# Nanobody design against a sesame SUMO-like protein

The target is small ubiquitin-related modifier 1-like, from Sesamum.

Target sequence: MRPGETSNGKKPNHDQSIVSKIALSIKSQDGDEVYYRFPRDKRLQHLFTSYCKQKKLNYDAIAFVYDGQRVKASKTPLEMEMEDGDSIDAMMHQDGGGYALVMT

Starting nanobody, numbered sequentially rather than by an antibody scheme: QVQLQESGGGLVQPGGSLRLSCAASGFTFGIYIMSWVRQAPGEGREWVSGIKIETGDTDYADSVKGRFTIARDNVKNTLYLLMDSLKSDDTAVYYCAKEEYDPDLGVYAITDSWGQGTQVTVSS

This is the structural model for those sequences.
Amino acid sequence: MRPGETSNGKKPNHDQSIVSKIALSIKSQDGDEVYYRFPRDKRLQHLFTSYCKQKKLNYDAIAFVYDGQRVKASKTPLEMEMEDGDSIDAMMHQDGGGYALVMT
Amino acid sequence: QVQLQESGGGLVQPGGSLRLSCAASGFTFGIYIMSWVRQAPGEGREWVSGIKIETGDTDYADSVKGRFTIARDNVKNTLYLLMDSLKSDDTAVYYCAKEEYDPDLGVYAITDSWGQGTQVTVSS
Repeated sequence: MRPGETSNGKKPNHDQSIVSKIALSIKSQDGDEVYYRFPRDKRLQHLFTSYCKQKKLNYDAIAFVYDGQRVKASKTPLEMEMEDGDSIDAMMHQDGGGYALVMT
Repeated sequence: QVQLQESGGGLVQPGGSLRLSCAASGFTFGIYIMSWVRQAPGEGREWVSGIKIETGDTDYADSVKGRFTIARDNVKNTLYLLMDSLKSDDTAVYYCAKEEYDPDLGVYAITDSWGQGTQVTVSS
């Protein structure tokens, strides 16, 4: 019996796996909404970066809010207890050349 | 130009079955994830099921697992959702969507290319 066979099961899932993802959306203050499927155990920084990349926004100018509180980008959906269909609000700061968005 | 057109919705009794279709044009199935997303009145859009077109790997929302089956026909460029054991909570407009994967960020984004949707109504 050859003992050299190692288990590769520590991280067997492929990045293409659908398993362990949830549906989240990011809503801008003007009502625009972008829909994502995102791993429950991945840091939300990746989601927020994708949103800013897609919308051509400066990441540092955006606050992300979930359930009335600013979301730390180092957190995961699992740690935040997010569920399928949940929304995260993207709030823009007024920056020298930008405009303020109305929350209501 | 990407176009998605859903069909096959209708009125059905609880416990009944429907098969939804999504005809795609303006792109060829291959490297995308195709999915079904639904929206009940007054609700946000809820992801229902997805299939990796290249591999055939599928996934389902917990609320539909065991009752719904997603399938594709790459020759006809068509996505299907077979819905069994329908419940009143399944009443919604059903949309198909094309998902794009960013391997650097590990994020699946649904593009702005939504179909018009097809209404499914489950009532006694």

All structures and binding outcomes here are computed predictions, not measurements.

## Trial 1

What does G50Y + D59I + G106M do to the starting nanobody?

It is predicted to bind more weakly. In the starting binder's CDR2, D59 rests against target I18 and G50 grazes it, while G106 in CDR3 skims target F38, P39 and K42. The variant cannot be placed reliably on the target. Large side chains may not fit where the glycines were, but no single swap can be blamed.

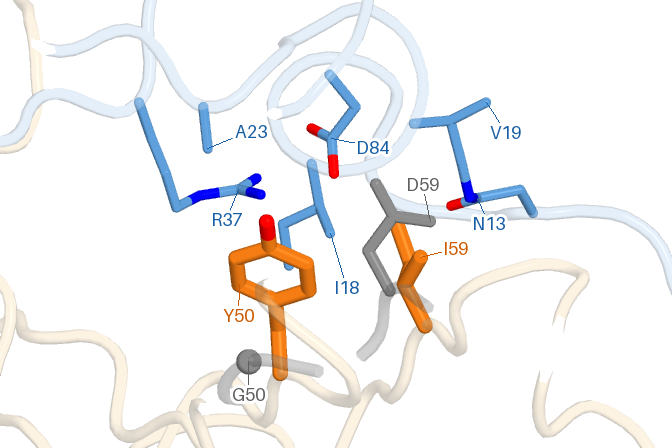
D59I and G50Y near target I18, A23 and R37, with old side chains in gray, new ones in orange and target residues in blue. Only one of the repeated predictions is pictured each time, with dashes for its possible hydrogen bonds; the description keeps to bonds found in a majority of the models.

## Trial 2

How does the starting design respond to D102P in CDR3?

Predicted affinity falls. Binder D102 forms a salt bridge with K53 on a target helix, and with proline no dependable binding position emerges. Proline both removes the negative charge and restricts the backbone, so either effect could be responsible.

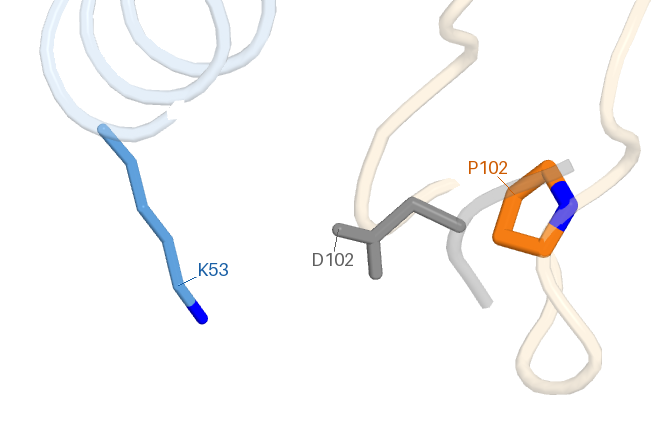
D102P beside target K53.

## Trial 3

What follows from V107H + Y108W, also in CDR3?

The pair is predicted to be damaging. Binder V107 nestles among target Y36, F38, H46, L47 and S50. Binder Y108 lies against target K21 and R37 and shares a backbone hydrogen bond with R37. The variant's placement is uncertain. A polar histidine may suit valine's largely hydrophobic site poorly, though the tryptophan could also contribute.

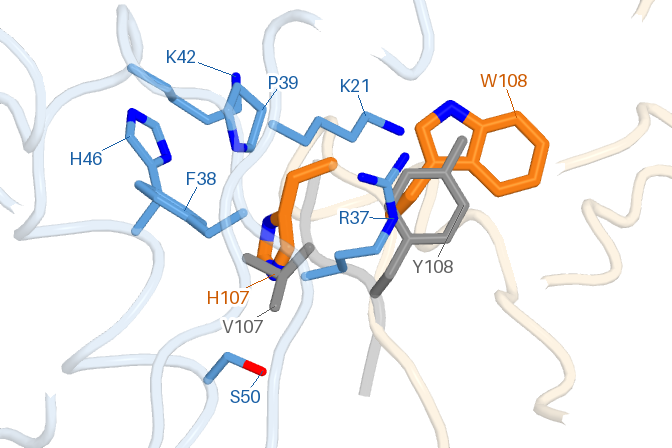
V107H + Y108W with target K21, R37, F38, H46 and S50.

## Trial 4

What is the effect of D59M in CDR2?

The swap is predicted to be tolerated, and the starting design remains the current lead. Where aspartate leans on target I18, methionine only brushes target R37, and the binder shifts. The aspartate's contact therefore seems dispensable.

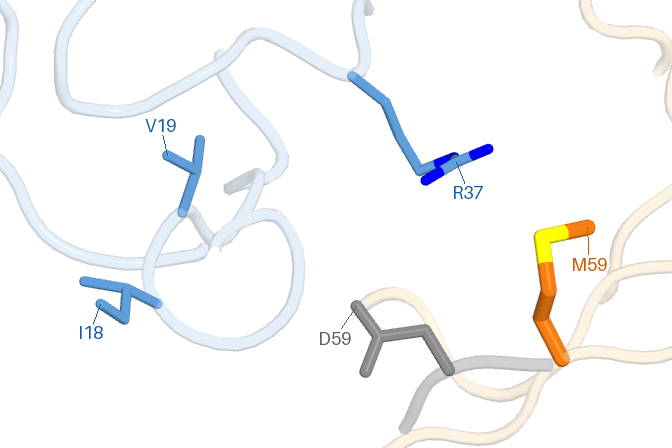
D59M near target I18, V19 and R37.

## Trial 5

How does K52R + D57S + A109R compare with the current lead?

It is predicted to bind more tightly and becomes the current lead. In CDR3, A109 touches only target Y36, whereas arginine also reaches V34 on the same strand and Q54 on the helix. The CDR2 positions lose their faint contacts around target I18. As the binder moves, its E46 meets target D84 and its I110 meets target Y36. The longer reach at 109 is a plausible source of the gain, although this trial does not isolate it.

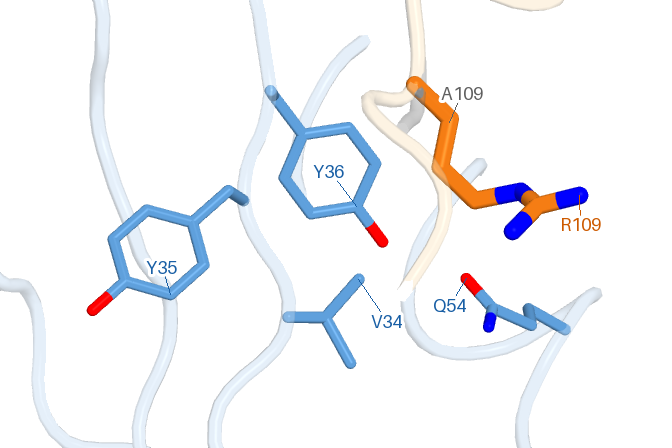
A109R with target V34, Y35, Y36 and Q54.

## Trial 6

What happens when L105W is added in CDR3?

Predicted affinity rises, and the swap is carried forward. Leucine lies against target T49 and S50, with a backbone hydrogen bond to H46. Tryptophan covers H46 as well as T49 and S50, and the hydrogen bond moves to target K42.

Nearby, binder D102 gains a hydrogen bond to target S50 and binder D104 a salt bridge to target K53, although binder Y108 leaves target K21. The benefit may come from better seating of the whole loop along the helix.

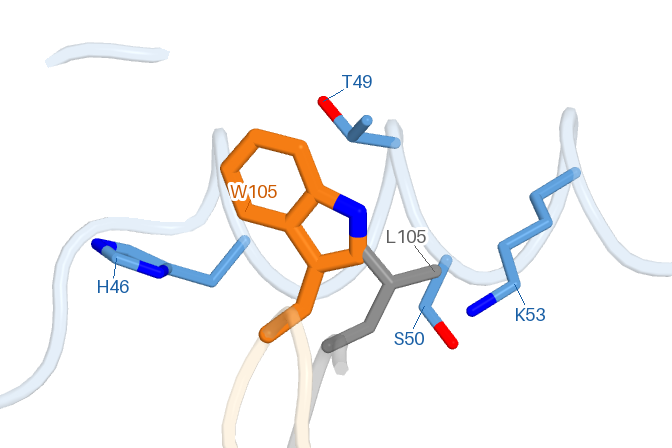
L105W with target H46, T49, S50 and K53.

## Trial 7

What does Y108E do to the current lead?

Predicted affinity is about unchanged, and the tyrosine stays. Glutamate keeps the backbone hydrogen bond to target R37 but trades packing against it for a salt bridge with target K21. Target R37 switches its salt bridge from binder E99 to binder D59, and binder D112 no longer sits near the like-charged target D32. These changes appear to balance, suggesting that a ring at 108 is not essential.

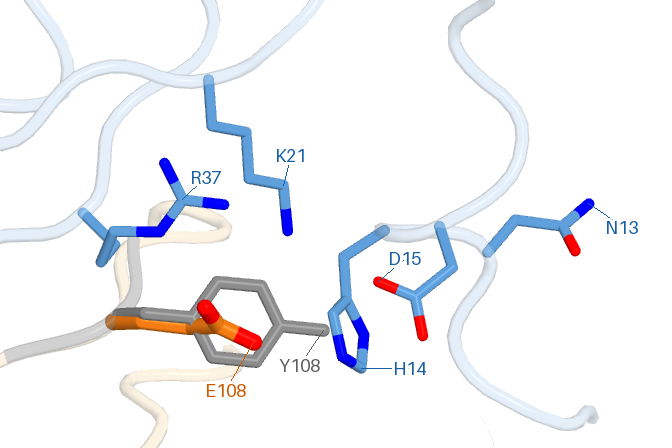
Y108E with target K21 and R37, and N13 to D15 nearby.

## Trial 8

How does W105K + V107I + R109I fare?

This variant is predicted to bind far more weakly and is dropped. In the current lead, W105 covers target H46, T49 and S50, V107 sits against target Y36, F38 and H46, and R109 spans target V34, Y36 and Q54, hydrogen bonding to the last.

The variant yields no trustworthy complex. Lysine might be repelled by target K42 and K53, or isoleucine might crowd the valine's site, but these effects cannot be separated.

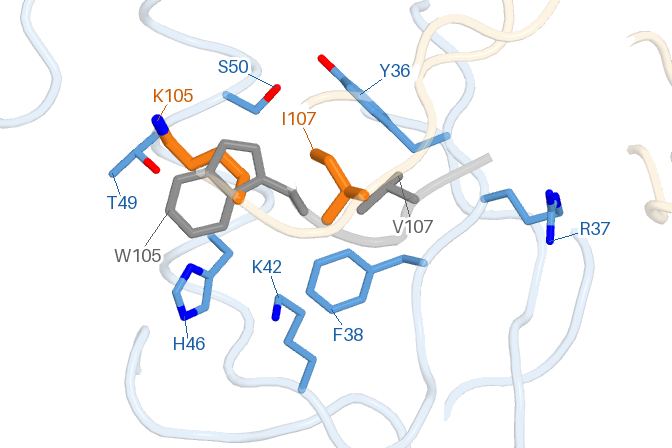
V107I and W105K among target Y36, F38, K42, H46, T49 and S50.

## Trial 9

What comes of R109I + I110L?

The pair is predicted to be advantageous and enters the current lead. Binder I109 still contacts target Y36 and Q54, without arginine's hydrogen bond or its reach to V34. Binder L110, like the isoleucine before it, lies against target Y35 and Y36 and bonds to the Y35 backbone. Binder Y108 regains target K21.

These aliphatic side chains may fit the aromatic strand better, though the contacts do not clearly explain the gain. R109I also appears in trial 8, so suspicion there shifts toward its companions.

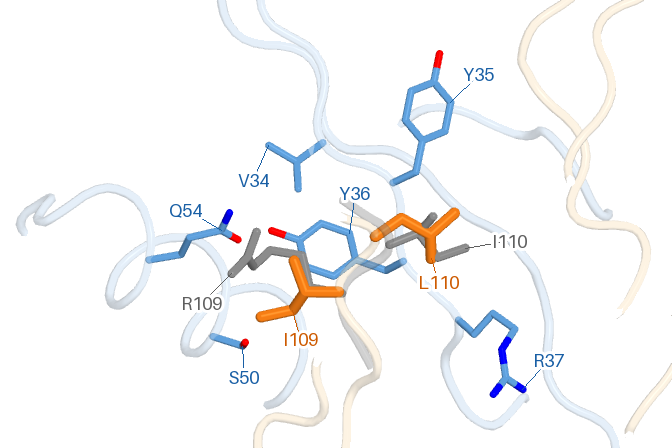
R109I + I110L with target V34, Y35, Y36 and Q54.

## Trial 10

Where does Y108E + L110F take the design?

Predicted affinity falls sharply, so neither swap is kept. Binder E108 forms a salt bridge with target K21 and still contacts R37, while F110 retains leucine's contacts with target Y35 and Y36. However, the binder shifts and its V107 loses target L47. Since Y108E alone is tolerated in trial 7, the bulky phenylalanine is the likelier cause, although the surrounding sequence now differs.

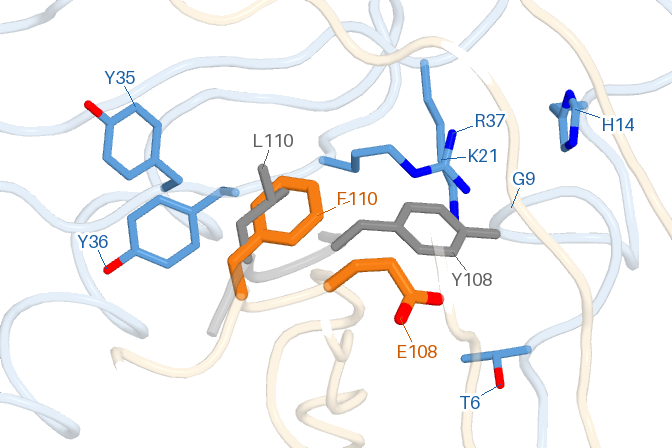
Y108E + L110F with target K21, Y35, Y36 and R37.

## Trial 11

What is the result of S57N + Y101S?

The pair is predicted to be severely damaging, and the current lead stands. Binder S57 has no lasting contact with the target, while binder Y101 rests on target N13. The variant finds no convincing position. The tyrosine may matter through that contact or by supporting CDR3, but the contacts alone do not explain so large a loss.

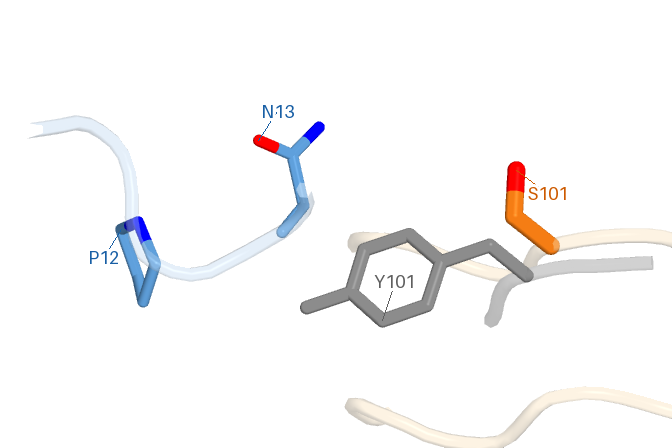
Y101S near target P12 and N13, with the variant superimposed on the earlier design's pose.

## Trial 12

How does the current lead respond to E100D + W105N?

It is predicted to bind more tightly, and both swaps are adopted. Neither acid at binder position 100 engages the target consistently, and N105 touches target H46, T49 and S50 just as tryptophan does. The binder shifts, but the contacts reveal no clear cause. A small amide may suit this polar helix face, or the shorter acid may alter the loop's shape. Either way, a large ring at 105 seems unnecessary.

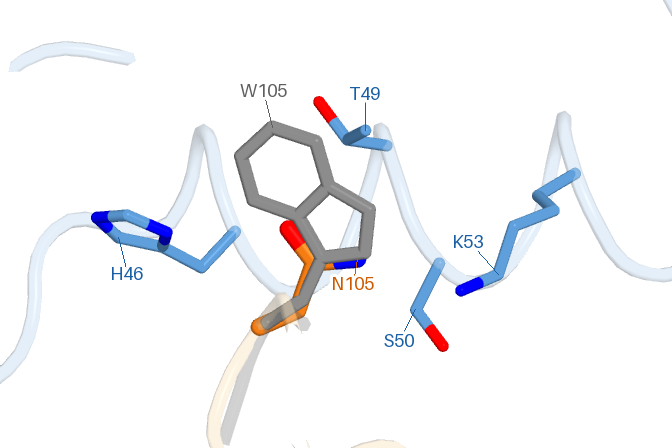
W105N with target H46, T49, S50 and K53.

## Trial 13

What does I109F do on its own?

Predicted affinity falls steeply, so isoleucine stays. In the current lead, I109 contacts target Y36, and phenylalanine adds Q54. The binder repositions, bringing its D102 against target K53 and its V107 against target H46. Meanwhile, binder Y108 loses its packing against target R37, and binder L110 parts from target Y36.

Flexible arginine is accommodated here in trial 5, so the trouble is probably the rigid, broad ring unseating its neighbors, rather than size alone.

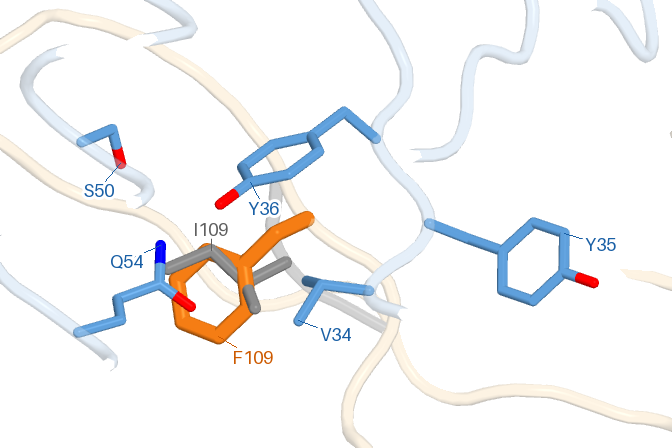
I109F with target V34, Y35, Y36, S50 and Q54.

## Trial 14

What happens with D102Y?

The variant is predicted to bind much more weakly and is set aside. Binder D102 hydrogen bonds to target S50 and pairs with the charge of K53, whereas the tyrosine variant has no reliable placement. Proline and tyrosine are very different replacements, yet each is harmful alone, which suggests that this site depends on the small, negatively charged aspartate.

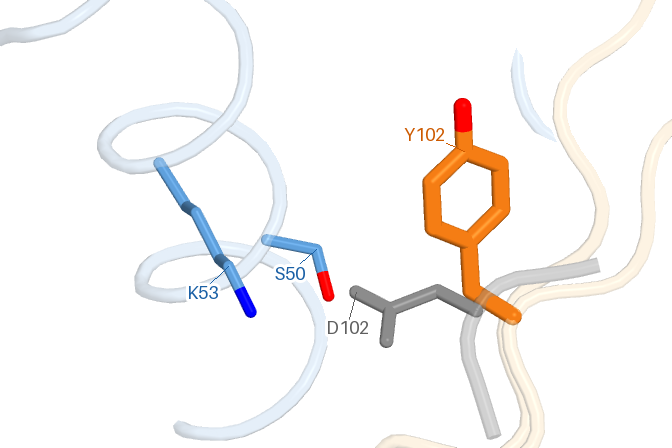
D102Y beside target S50 and K53.

## Trial 15

How does E99L + Y108N turn out?

It is predicted to be highly damaging and is not kept. Binder E99 lies against target R37 and forms a salt bridge with it, while leucine makes no stable contact. Binder N108 preserves the backbone bond to target R37 but loses tyrosine's packing against K21 and R37.

In the shifted complex, binder D102 presses against target K53, and binder D112 approaches the like-charged target D32. Stripping both side chains away from R37 is a likely cause, though their shares are unknown.

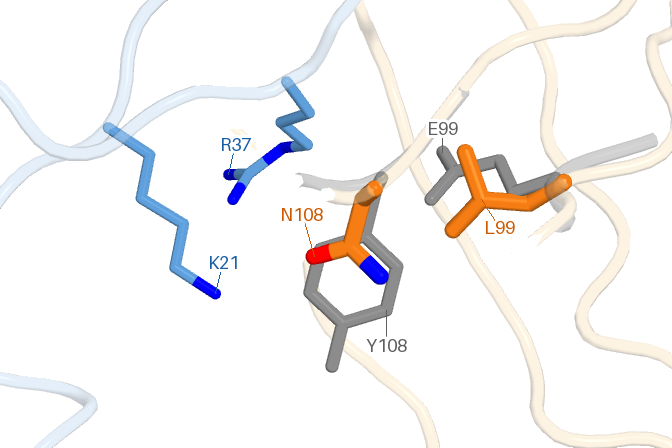
E99L + Y108N with target K21 and R37.

## Trial 16

What is the effect of N105L + L110I?

Predicted affinity falls a long way, leaving the current lead in place. Both swaps restore starting residues. Binder L105 keeps target T49 and S50 but loses H46, while I110 makes the same contacts as leucine.

The binder moves, its R52 bonding to the backbone of target N13 and its V107 meeting target H46. Binder D102 loses its hydrogen bond to target S50, and binder D104 its salt bridge to target K53. Those same links appear when L105 is replaced in trial 6, hinting that leucine seats the loop less well, although L110I may contribute.

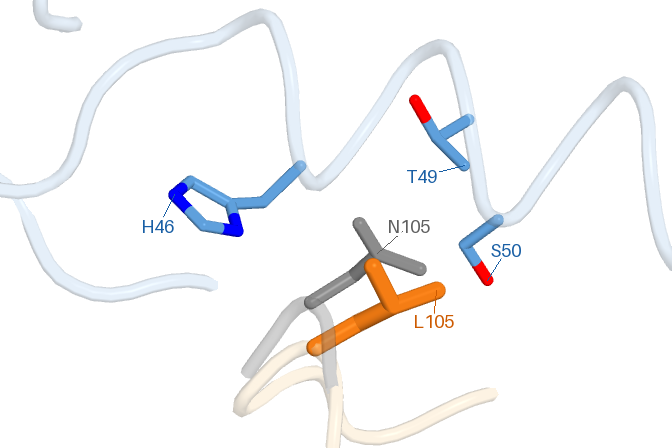
N105L with target H46, T49 and S50, the old binder superimposed on the new pose.

## Trial 17

What does G106I + Y108H bring?

The variant is predicted to bind more weakly and is not adopted. Binder G106 only skims target P39 and K42, whereas isoleucine sits against both, plus F38 and H46. Binder H108 keeps tyrosine's contacts, and V107 gains target H46.

Yet the binder shifts, its D102 and D104 both lose their salt bridges to target K53, and D102 loses its bond to target S50. The added bulk may lever the loop away from these polar partners, though histidine's role is not isolated.

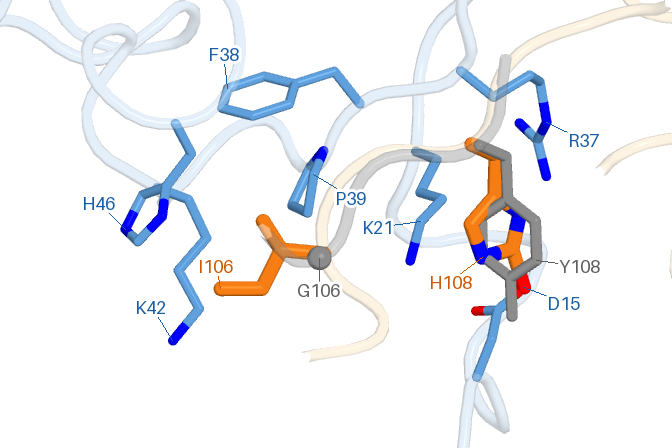
G106I + Y108H with target K21, R37, F38, P39, K42 and H46.

## The resulting design

The best design comes from trial 12 and differs from the start by K52R + D57S + E100D + L105N + A109I + I110L. It is predicted to bind far more tightly than the starting nanobody, with a confidently modelled interface.

Final sequence: QVQLQESGGGLVQPGGSLRLSCAASGFTFGIYIMSWVRQAPGEGREWVSGIRIETGSTDYADSVKGRFTIARDNVKNTLYLLMDSLKSDDTAVYYCAKEDYDPDNGVYILTDSWGQGTQVTVSS

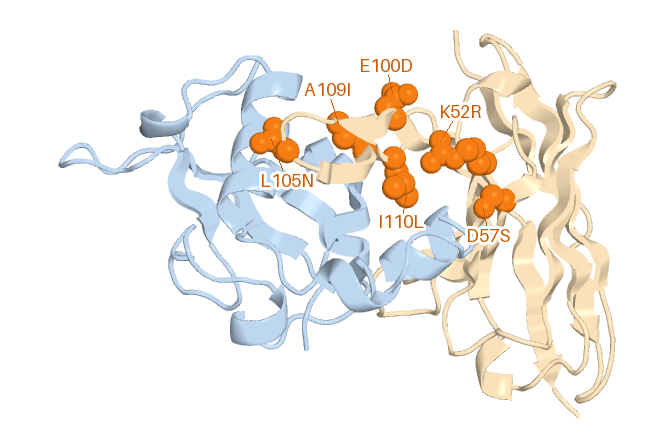
The final complex, with the target in pale blue, the binder in pale orange and side chains that differ from the start as orange spheres.

## What this target wants from a binder

The predictions favor a CDR3 that holds both the target's Y35 to F38 strand and its H46 to Q54 helix.

Along the strand, binder positions 108 and 110 make backbone hydrogen bonds to target R37 and Y35. Aliphatic V107, I109 and L110 suit the target's aromatic residues, and binder E99 offers an acid to target R37. Tyrosine serves at 108, with glutamate tolerated as a single swap. The binder's framework adds R45 and W114 against target Y35, and W47 against target R37.

Along the helix, the predictions favor binder D102, joined by D104, facing target K53. Asparagine or tryptophan at 105 appears preferable to leucine.

The clearest things to avoid are replacing binder D102 and placing phenylalanine at 109. Combined swaps also argue, less directly, for keeping binder E99, Y101, G106 and V107 and avoiding phenylalanine at 110. Extra packing is not predicted to help when it displaces the loop's existing contacts.